Student: The target is the ribosome-associated translation inhibitor RaiA from Zobellella: MSIAITSHVIDISPSIRERIESRFEKLNRRQIVLINPHVVIQKEGLNYLVEAKAGVPNDTLFAQAEHEDLYAAINELGQKLERQLGRYADKPLSQRAQVAQPVVEEDED

The starting minibinder is: MSKEELRKLYIKKFLKILEEIEKEGATKENLEKFKKLYKKFADANASGSSKLINALIAMRNGIRNFKETKDEKELQKTVKKVKKQLKKLLQ

Co-folded model of the target and the binder:
Amino acid sequence: MSIAITSHVIDISPSIRERIESRFEKLNRRQIVLINPHVVIQKEGLNYLVEAKAGVPNDTLFAQAEHEDLYAAINELGQKLERQLGRYADKPLSQRAQVAQPVVEEDED
Amino acid sequence: MSKEELRKLYIKKFLKILEEIEKEGATKENLEKFKKLYKKFADANASGSSKLINALIAMRNGIRNFKETKDEKELQKTVKKVKKQLKKLLQ
Repeated sequence: MSIAITSHVIDISPSIRERIESRFEKLNRRQIVLINPHVVIQKEGLNYLVEAKAGVPNDTLFAQAEHEDLYAAINELGQKLERQLGRYADKPLSQRAQVAQPVVEEDED
Repeated sequence: MSKEELRKLYIKKFLKILEEIEKEGATKENLEKFKKLYKKFADANASGSSKLINALIAMRNGIRNFKETKDEKELQKTVKKVKKQLKKLLQ
């Protein structure tokens, strides 16, 4: 699986690419094709911000994570994607276009 | 709340911020409002389609470019484009 990686803050070392690829390889266990996966790495103050987008049939996975340690941010990003894909895969095929886990409405921000 | 209702609520919140940027120009406050809502939208996983996500990524990229170039005219072009895209998604 080819993963596009864009970094606005660091060069992408083989170690960083391997960590991202490892997280995405776990997603392949569900045998759901990922379309054009793309990871963006940015820095916000002392934190790395990592963001991922990947297409799935009739839906899109989209997550971000933030941590002072880049590898920790990548691991958290992978966990979020695994949860999203798990919820997607547990739905009947006819429902996969619009259904994700409900999220409580923001009340103040 | 259904996923469609939640998605529309996020679209309306984003449109409000974009209108602020359009009227006032980019300020520290309205750009931070966008960043904060963008993070919440990502955490909420409210999308259901790539059209909303792509529009919001385009706005995120426009803001990043603005921080580098300070080109308000180019930012405002992006704001107008993304506002139009989001309004279509409410219909």

Tutor: All structures and binding outcomes here are computed, not measured.

Student: The binder's Arg64, in helix 3, grazes the target's His8 and Gln42. What is the predicted net effect of Arg64Tyr on binding?

Tutor: Essentially none. The tyrosine rests against both residues and the pose shifts, but the closer contact brings no clear benefit. The starting design remains the running best.

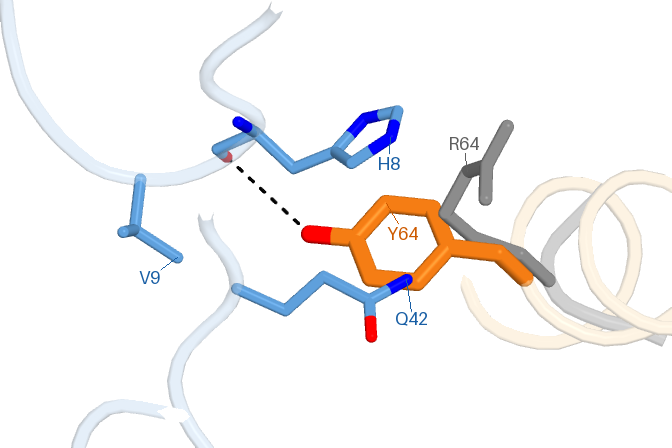
Arg64Tyr near the target's His8 and Gln42, with the old side chain gray, the new one orange and target residues blue. In every panel, a dashed line is a polar contact in that particular model; the text counts only contacts that most of the models share.

Student: The binder's Lys35, in helix 2, forms a salt bridge with the target's Glu44, while its Arg60, in helix 3, brushes the target's Gln42. Is the variant with Lys35Glu and Arg60Met predicted to bind more strongly or more weakly?

Tutor: Far more weakly, with no reliable bound arrangement. Both swaps remove positive charge, and Glu35 might repel the target's Glu44, but I can't divide the blame.

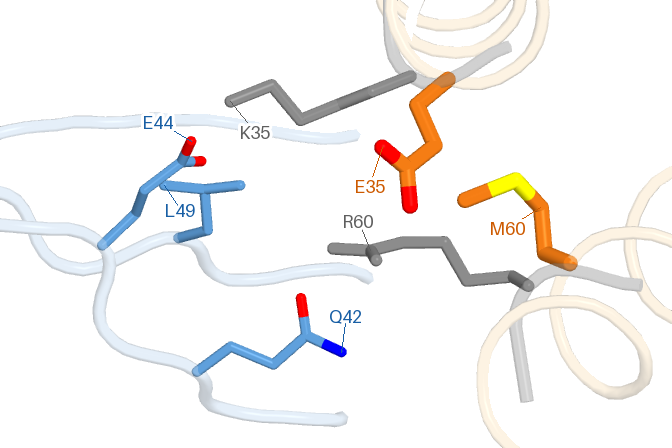
Lys35Glu and Arg60Met with the target's Gln42, Glu44 and Leu49.

Student: The binder's Leu37, in helix 2, has no lasting target contact, and its loop residue Ser49 skims the target's Asp59 and Thr60. True or false: Leu37Ala with Ser49His would boost predicted affinity.

Tutor: False; it stays about level. The pose shifts, and neither new side chain holds a contact, so these positions probably contribute little.

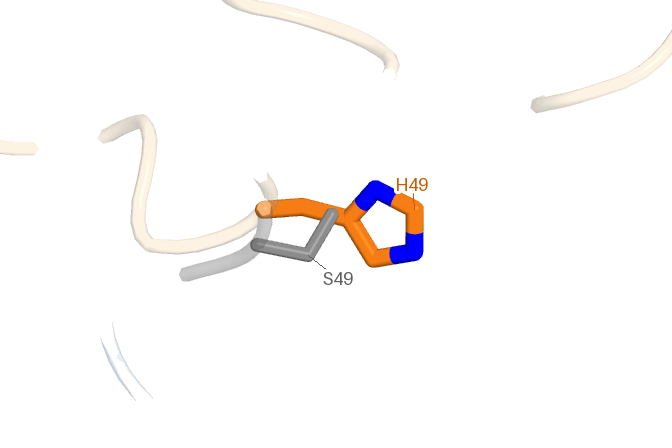
Ser49His, with no target residue close enough to draw.

Student: Gly48, in the same binder loop, lightly touches the target's Asn58 and Asp59. What does Gly48Ala do to modelled binding?

Tutor: It gives a net loss. The pose moves, leaving alanine in faint contact with the target's Asp59 and Thr60. Glycine permits backbone angles that alanine disfavors, and this loop may need that freedom.

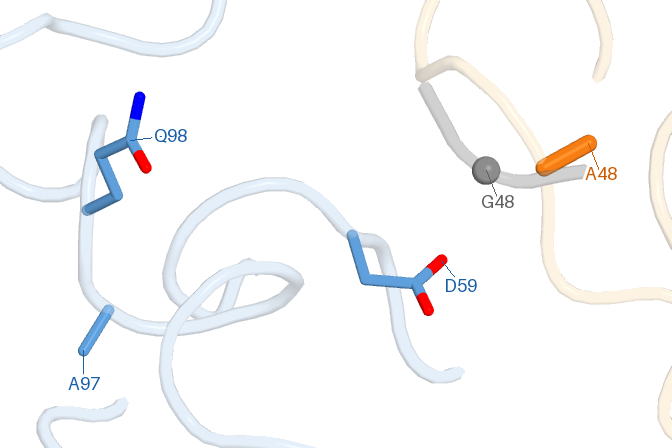
Gly48Ala with the target's Asp59, Ala97 and Gln98.

Student: The binder's Leu6, in helix 1, just reaches Glu105 in the target's tail. Should we expect Leu6Val to be stronger or weaker than the running best?

Tutor: Neither; it is predicted to be about on par. Valine grazes the target's Pro102 and Val103 in a shifted pose, and the binder's Asn45 leaves the target's Gln84. Such glancing contact with the tail probably matters little.

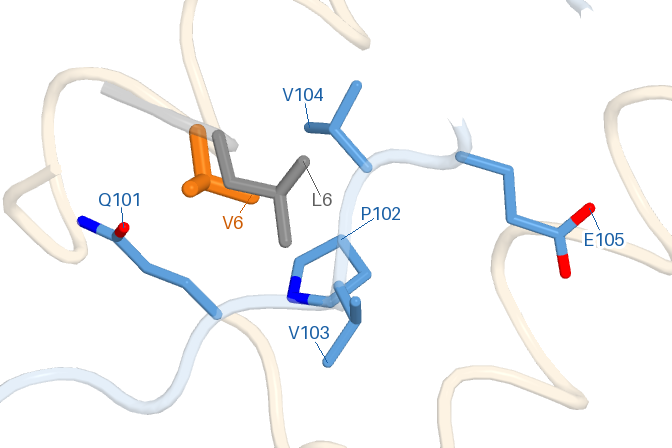
Leu6Val beside the target's tail, from Gln101 to Glu105.

Student: Back to the binder's Arg60 and its light touch on the target's Gln42. True or false: Arg60Ile alone would raise computed affinity.

Tutor: False; it falls sharply, and no dependable pose emerges. That faint contact doesn't explain so large a loss. Both variants with a nonpolar residue here fare badly, so arginine's charge or hydrogen bonding may matter near the target's acidic strand residues.

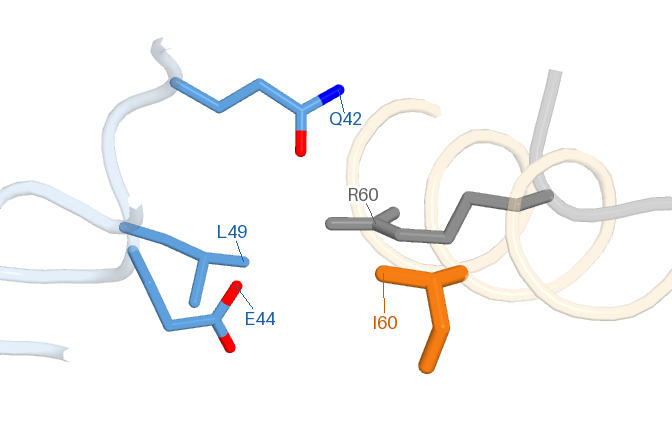
Arg60Ile with the target's Gln42, Glu44 and Leu49.

Student: The binder's Glu4, in helix 1, makes no consistent target contact. What net effect is predicted for Glu4Pro?

Tutor: No real change. The pose shifts, and proline makes no lasting contact either. Proline often breaks helices, but is probably tolerated this close to the start of one.

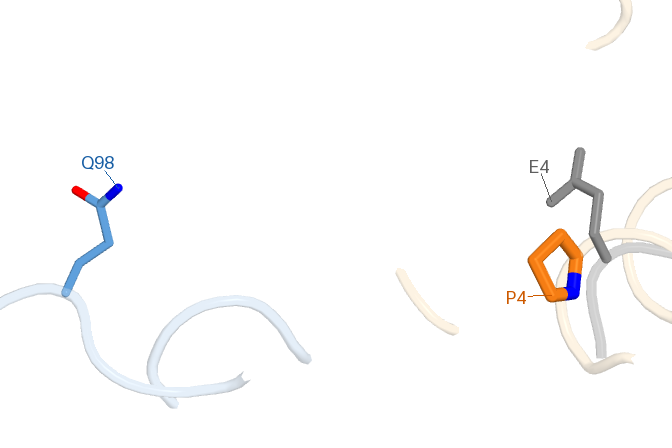
Glu4Pro with the target's Gln98.

Student: In the binder's helix 2, Asp43 forms a salt bridge with the target's Lys80, while Ala44 has no regular partner. Does Asp43Ser with Ala44Gln make a stronger or weaker predicted binder?

Tutor: Weaker. Neither new residue keeps a target contact, although the shifted pose brings the binder's Ile57 against the target's Lys53. The missing salt bridge is a plausible cause, but the swaps come together.

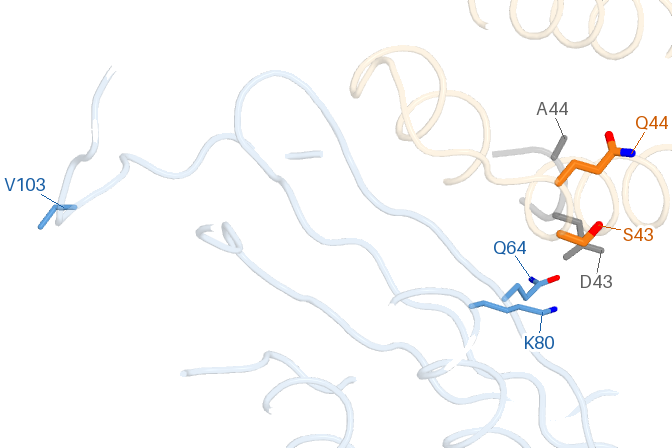
Asp43Ser and Ala44Gln with the target's Gln64, Lys80 and Val103.

Student: The binder's Ile53, in helix 3, lies against the target's Thr60 and Phe62. True or false: Ile53Val would improve modelled affinity.

Tutor: True, it goes up, and this variant becomes the running best. Valine keeps those contacts and adds the target's Lys53. As the pose shifts, the binder's Ser47 settles against the target's Thr60, and the backbones of its Gly48 and Ser50 hydrogen-bond to that threonine. Removing one carbon may let the loop sit closer.

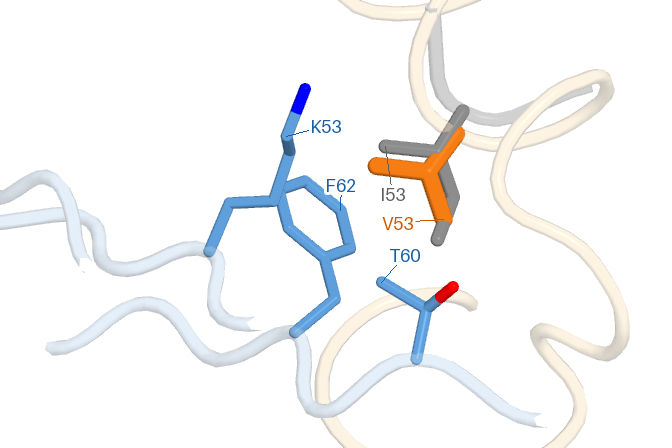
Ile53Val with the target's Lys53, Thr60 and Phe62.

Student: With Val53 carried forward, the binder's Asp43 still pairs with the target's Lys80. What is the expected net effect of Asp43Gln?

Tutor: A loss in predicted binding. Glutamine only brushes that lysine, and the backbone of the binder's Ala42 loses a hydrogen bond to the target's Gln84. Both variants that neutralize position 43 suffer, which suggests the negative charge is useful.

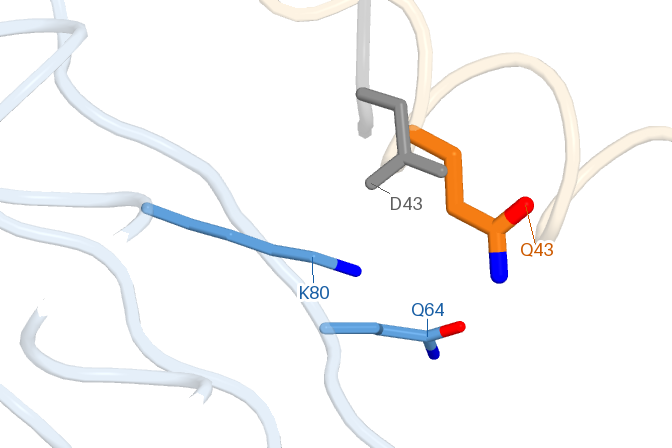
Asp43Gln with the target's Gln64 and Lys80.

Student: The binder's Tyr38, in helix 2, hydrogen-bonds to the target's Glu51 and nestles against that residue, Phe62 and Gln64. Is Tyr38Asn stronger or weaker in the predictions?

Tutor: Much weaker. Asparagine hardly reaches those residues, and the binder's Lys39 loses its salt bridge to the target's Glu66. Asparagine can hydrogen-bond, but seems too short to span this gap.

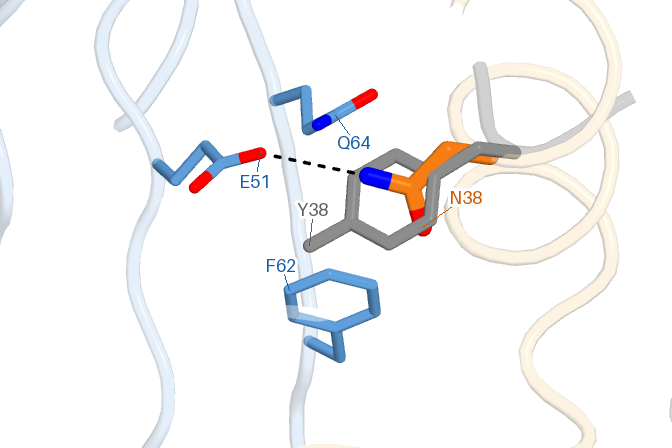
Tyr38Asn with the target's Glu51, Phe62 and Gln64.

Student: The binder's Asn54, in helix 3, hydrogen-bonds to the target's Lys53. True or false: Asn54Phe would increase predicted affinity.

Tutor: False; it drops steeply, leaving no trustworthy pose. Phenylalanine cannot accept that hydrogen bond, and its ring may also crowd the lysine.

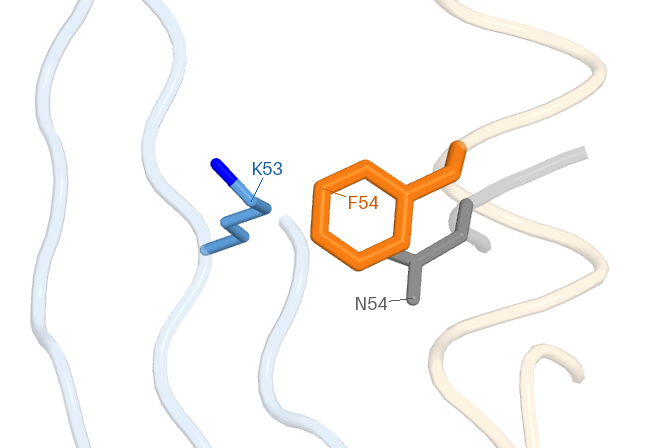
Asn54Phe with the target's Lys53.

Student: The binder's Tyr38 contacts the target's Glu51, Phe62 and Gln64, while its loop residue Ser47 sits against the target's Thr60 and hydrogen-bonds to its backbone. What is the computed net effect of Tyr38Phe with Ser47Glu?

Tutor: A large loss, with no convincing bound structure. Phenylalanine lacks the hydroxyl that bonds to the target's Glu51, while glutamate replaces a small hydrogen-bond donor with a negative charge near the target's Asp59. Either or both could be responsible.

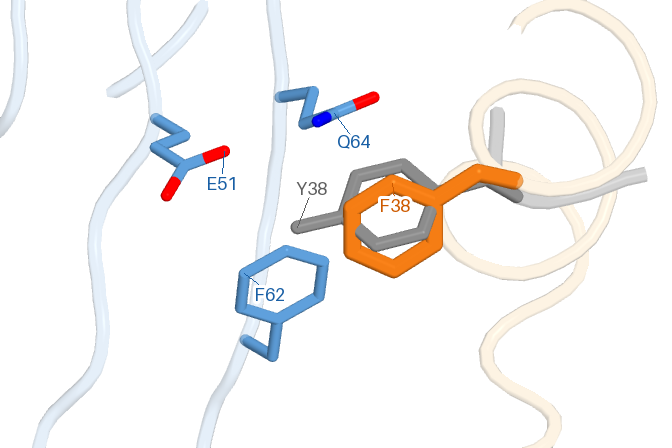
Tyr38Phe with the target's Glu51, Phe62 and Gln64.

Student: The binder's Lys35 leans on the target's Glu44 and forms a salt bridge with it. Is Lys35His predicted to be stronger or weaker than the running best?

Tutor: Neither, about on par, so lysine stays. Histidine only grazes the glutamate, suggesting that this bridge is dispensable. That doesn't tell us whether a negative charge here would be harmless.

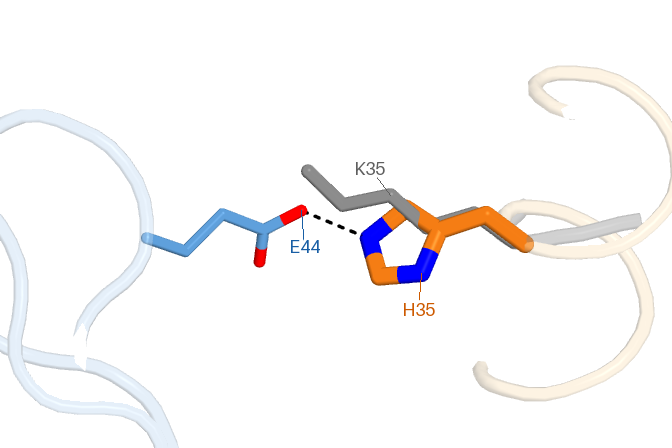
Lys35His with the target's Glu44.

Student: Take the binder's Tyr38 again, against the target's Glu51, Phe62 and Gln64, along with its Ser50 in helix 3, whose backbone hydrogen-bonds to the target's Thr60. True or false: Tyr38Lys with Ser50Met would boost modelled affinity.

Tutor: True, it rises, and both swaps enter the running best. Lys38 forms a salt bridge with the target's Glu51, lies along Phe62 and hydrogen-bonds to Gln64. Met50 rests on the target's Ala54 and Thr60, and the binder's Ser47 gains a hydrogen bond to that threonine.

There are costs. The binder's Lys35 and Ala42 lose packing against the target's Glu44 and Ala63, respectively, and its Lys39 gives up the bridge to the target's Glu66 and sits near Lys80. Like tyrosine, lysine offers reach and a polar tip, which may suit position 38, but neither swap can take sole credit.

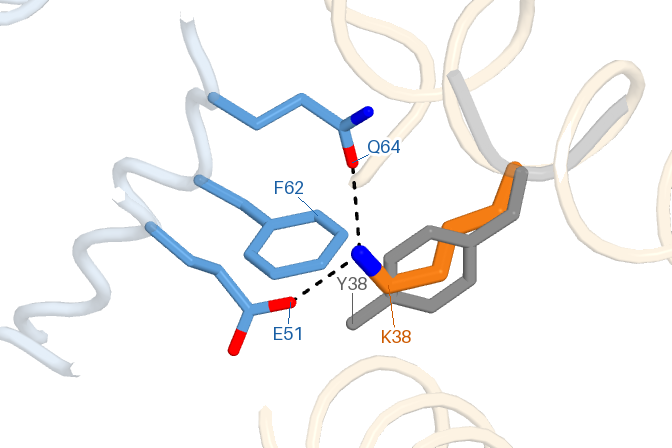
Tyr38Lys with the target's Glu51, Phe62 and Gln64.

Student: The binder's Val53 now sits against the target's Lys53 and Phe62. What net effect on binding is expected from Val53Tyr?

Tutor: A large predicted loss, and no credible pose. Since valine also outperforms isoleucine, this spot probably has too little room for an aromatic ring.

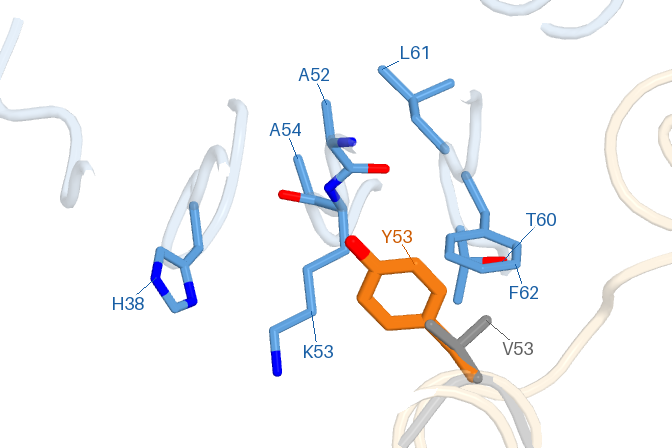
Val53Tyr laid onto the earlier design's pose, with target residues including Lys53, Thr60 and Phe62.

Student: The binder's Lys39, in helix 2, touches the target's Gln64 and lies near its like-charged Lys80. Is Lys39Phe a stronger or weaker binder in the predictions?

Tutor: Stronger, and it becomes the running best. The ring settles onto the target's Leu49, Gln64 and Ala65. Elsewhere, the binder's Lys35 gains a salt bridge to the target's Glu66, its Lys38 presses against the target's Gln64, and its Gly48 backbone hydrogen-bonds to the target's Thr60. The gain probably comes from covering nonpolar surface while removing a repulsion.

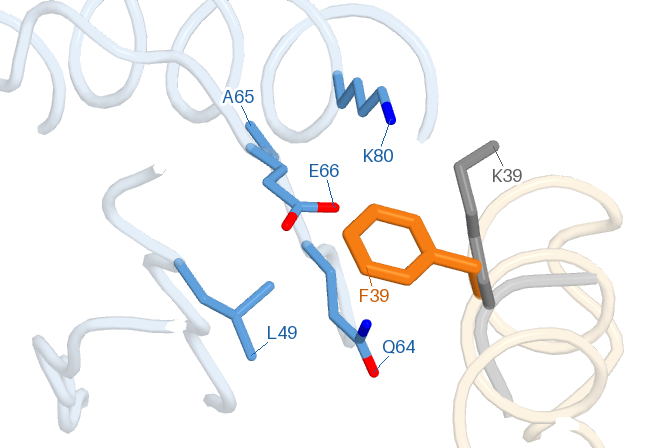
Lys39Phe with the target's Leu49, Gln64, Ala65, Glu66 and Lys80.

Student: The binder's Met50 rests against the target's Thr60. True or false: Met50Ala would lift predicted affinity.

Tutor: False; it stays about level, so methionine is kept. Alanine's backbone hydrogen-bonds to that threonine, the binder's Ser47 trades a hydrogen bond there for packing, and its Gly48 gains backbone bonds to the target's Asp59 and Thr60. Meanwhile, the binder's Lys3 loses a salt bridge to the target's Asp59, and its Ile57 leaves the target's Glu51. These changes may offset each other. Methionine looks dispensable, hinting that Lys38 matters more in their joint swap.

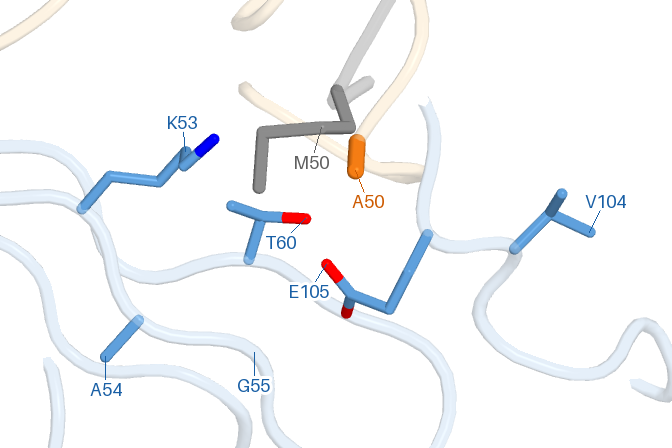
Met50Ala with target residues including Lys53, Ala54, Gly55 and Thr60.

Student: Which design is best overall?

Tutor: The one carrying Tyr38Lys, Lys39Phe, Ser50Met and Ile53Val. It is predicted to bind far better than the starting design, with a confidently modelled interface: MSKEELRKLYIKKFLKILEEIEKEGATKENLEKFKKLKFKFADANASGSMKLVNALIAMRNGIRNFKETKDEKELQKTVKKVKKQLKKLLQ

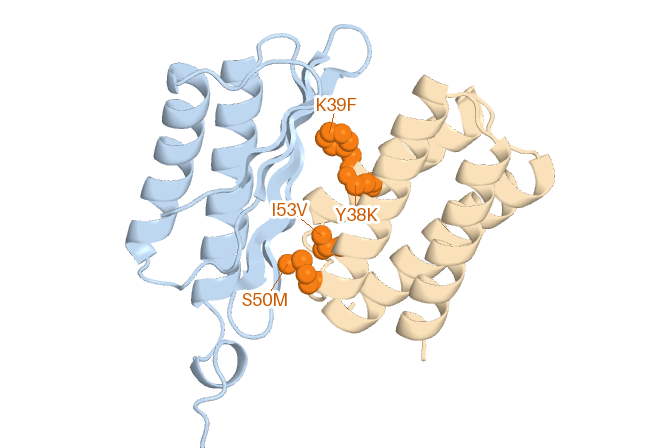
The final complex, with the target pale blue, the binder pale orange and side chains that differ from the start as orange spheres.

Student: What does this target want from a binder?

Tutor: The predictions favor nonpolar contact around the target's Phe62, supplied by the binder's Phe41, Ala42, Val53 and Ile57, with a small side chain at 53. They also favor phenylalanine at binder position 39, over the target's Leu49, Gln64 and Ala65.

Around that core, they favor matched polar partners. Binder position 38 suits a long, polar-tipped side chain, such as lysine, reaching the target's Glu51. The binder's Arg60 is worth keeping: in the final model it also bridges to that glutamate and hydrogen-bonds to the target's Gln42. The binder's Asp43 pairs with the target's Lys80, its Asn54 bonds to the target's Lys53, and its small Ser47 and Gly48 hold the loop against the target's Thr60.

Binder positions 4, 6, 37, 49, 50 and 64 tolerate the swaps tried, and 35 accepts histidine. The predictions argue against aromatic bulk at 53 or 54, a short side chain at 38, a neutral one at 43, a nonpolar one at 60, and alanine in place of Gly48.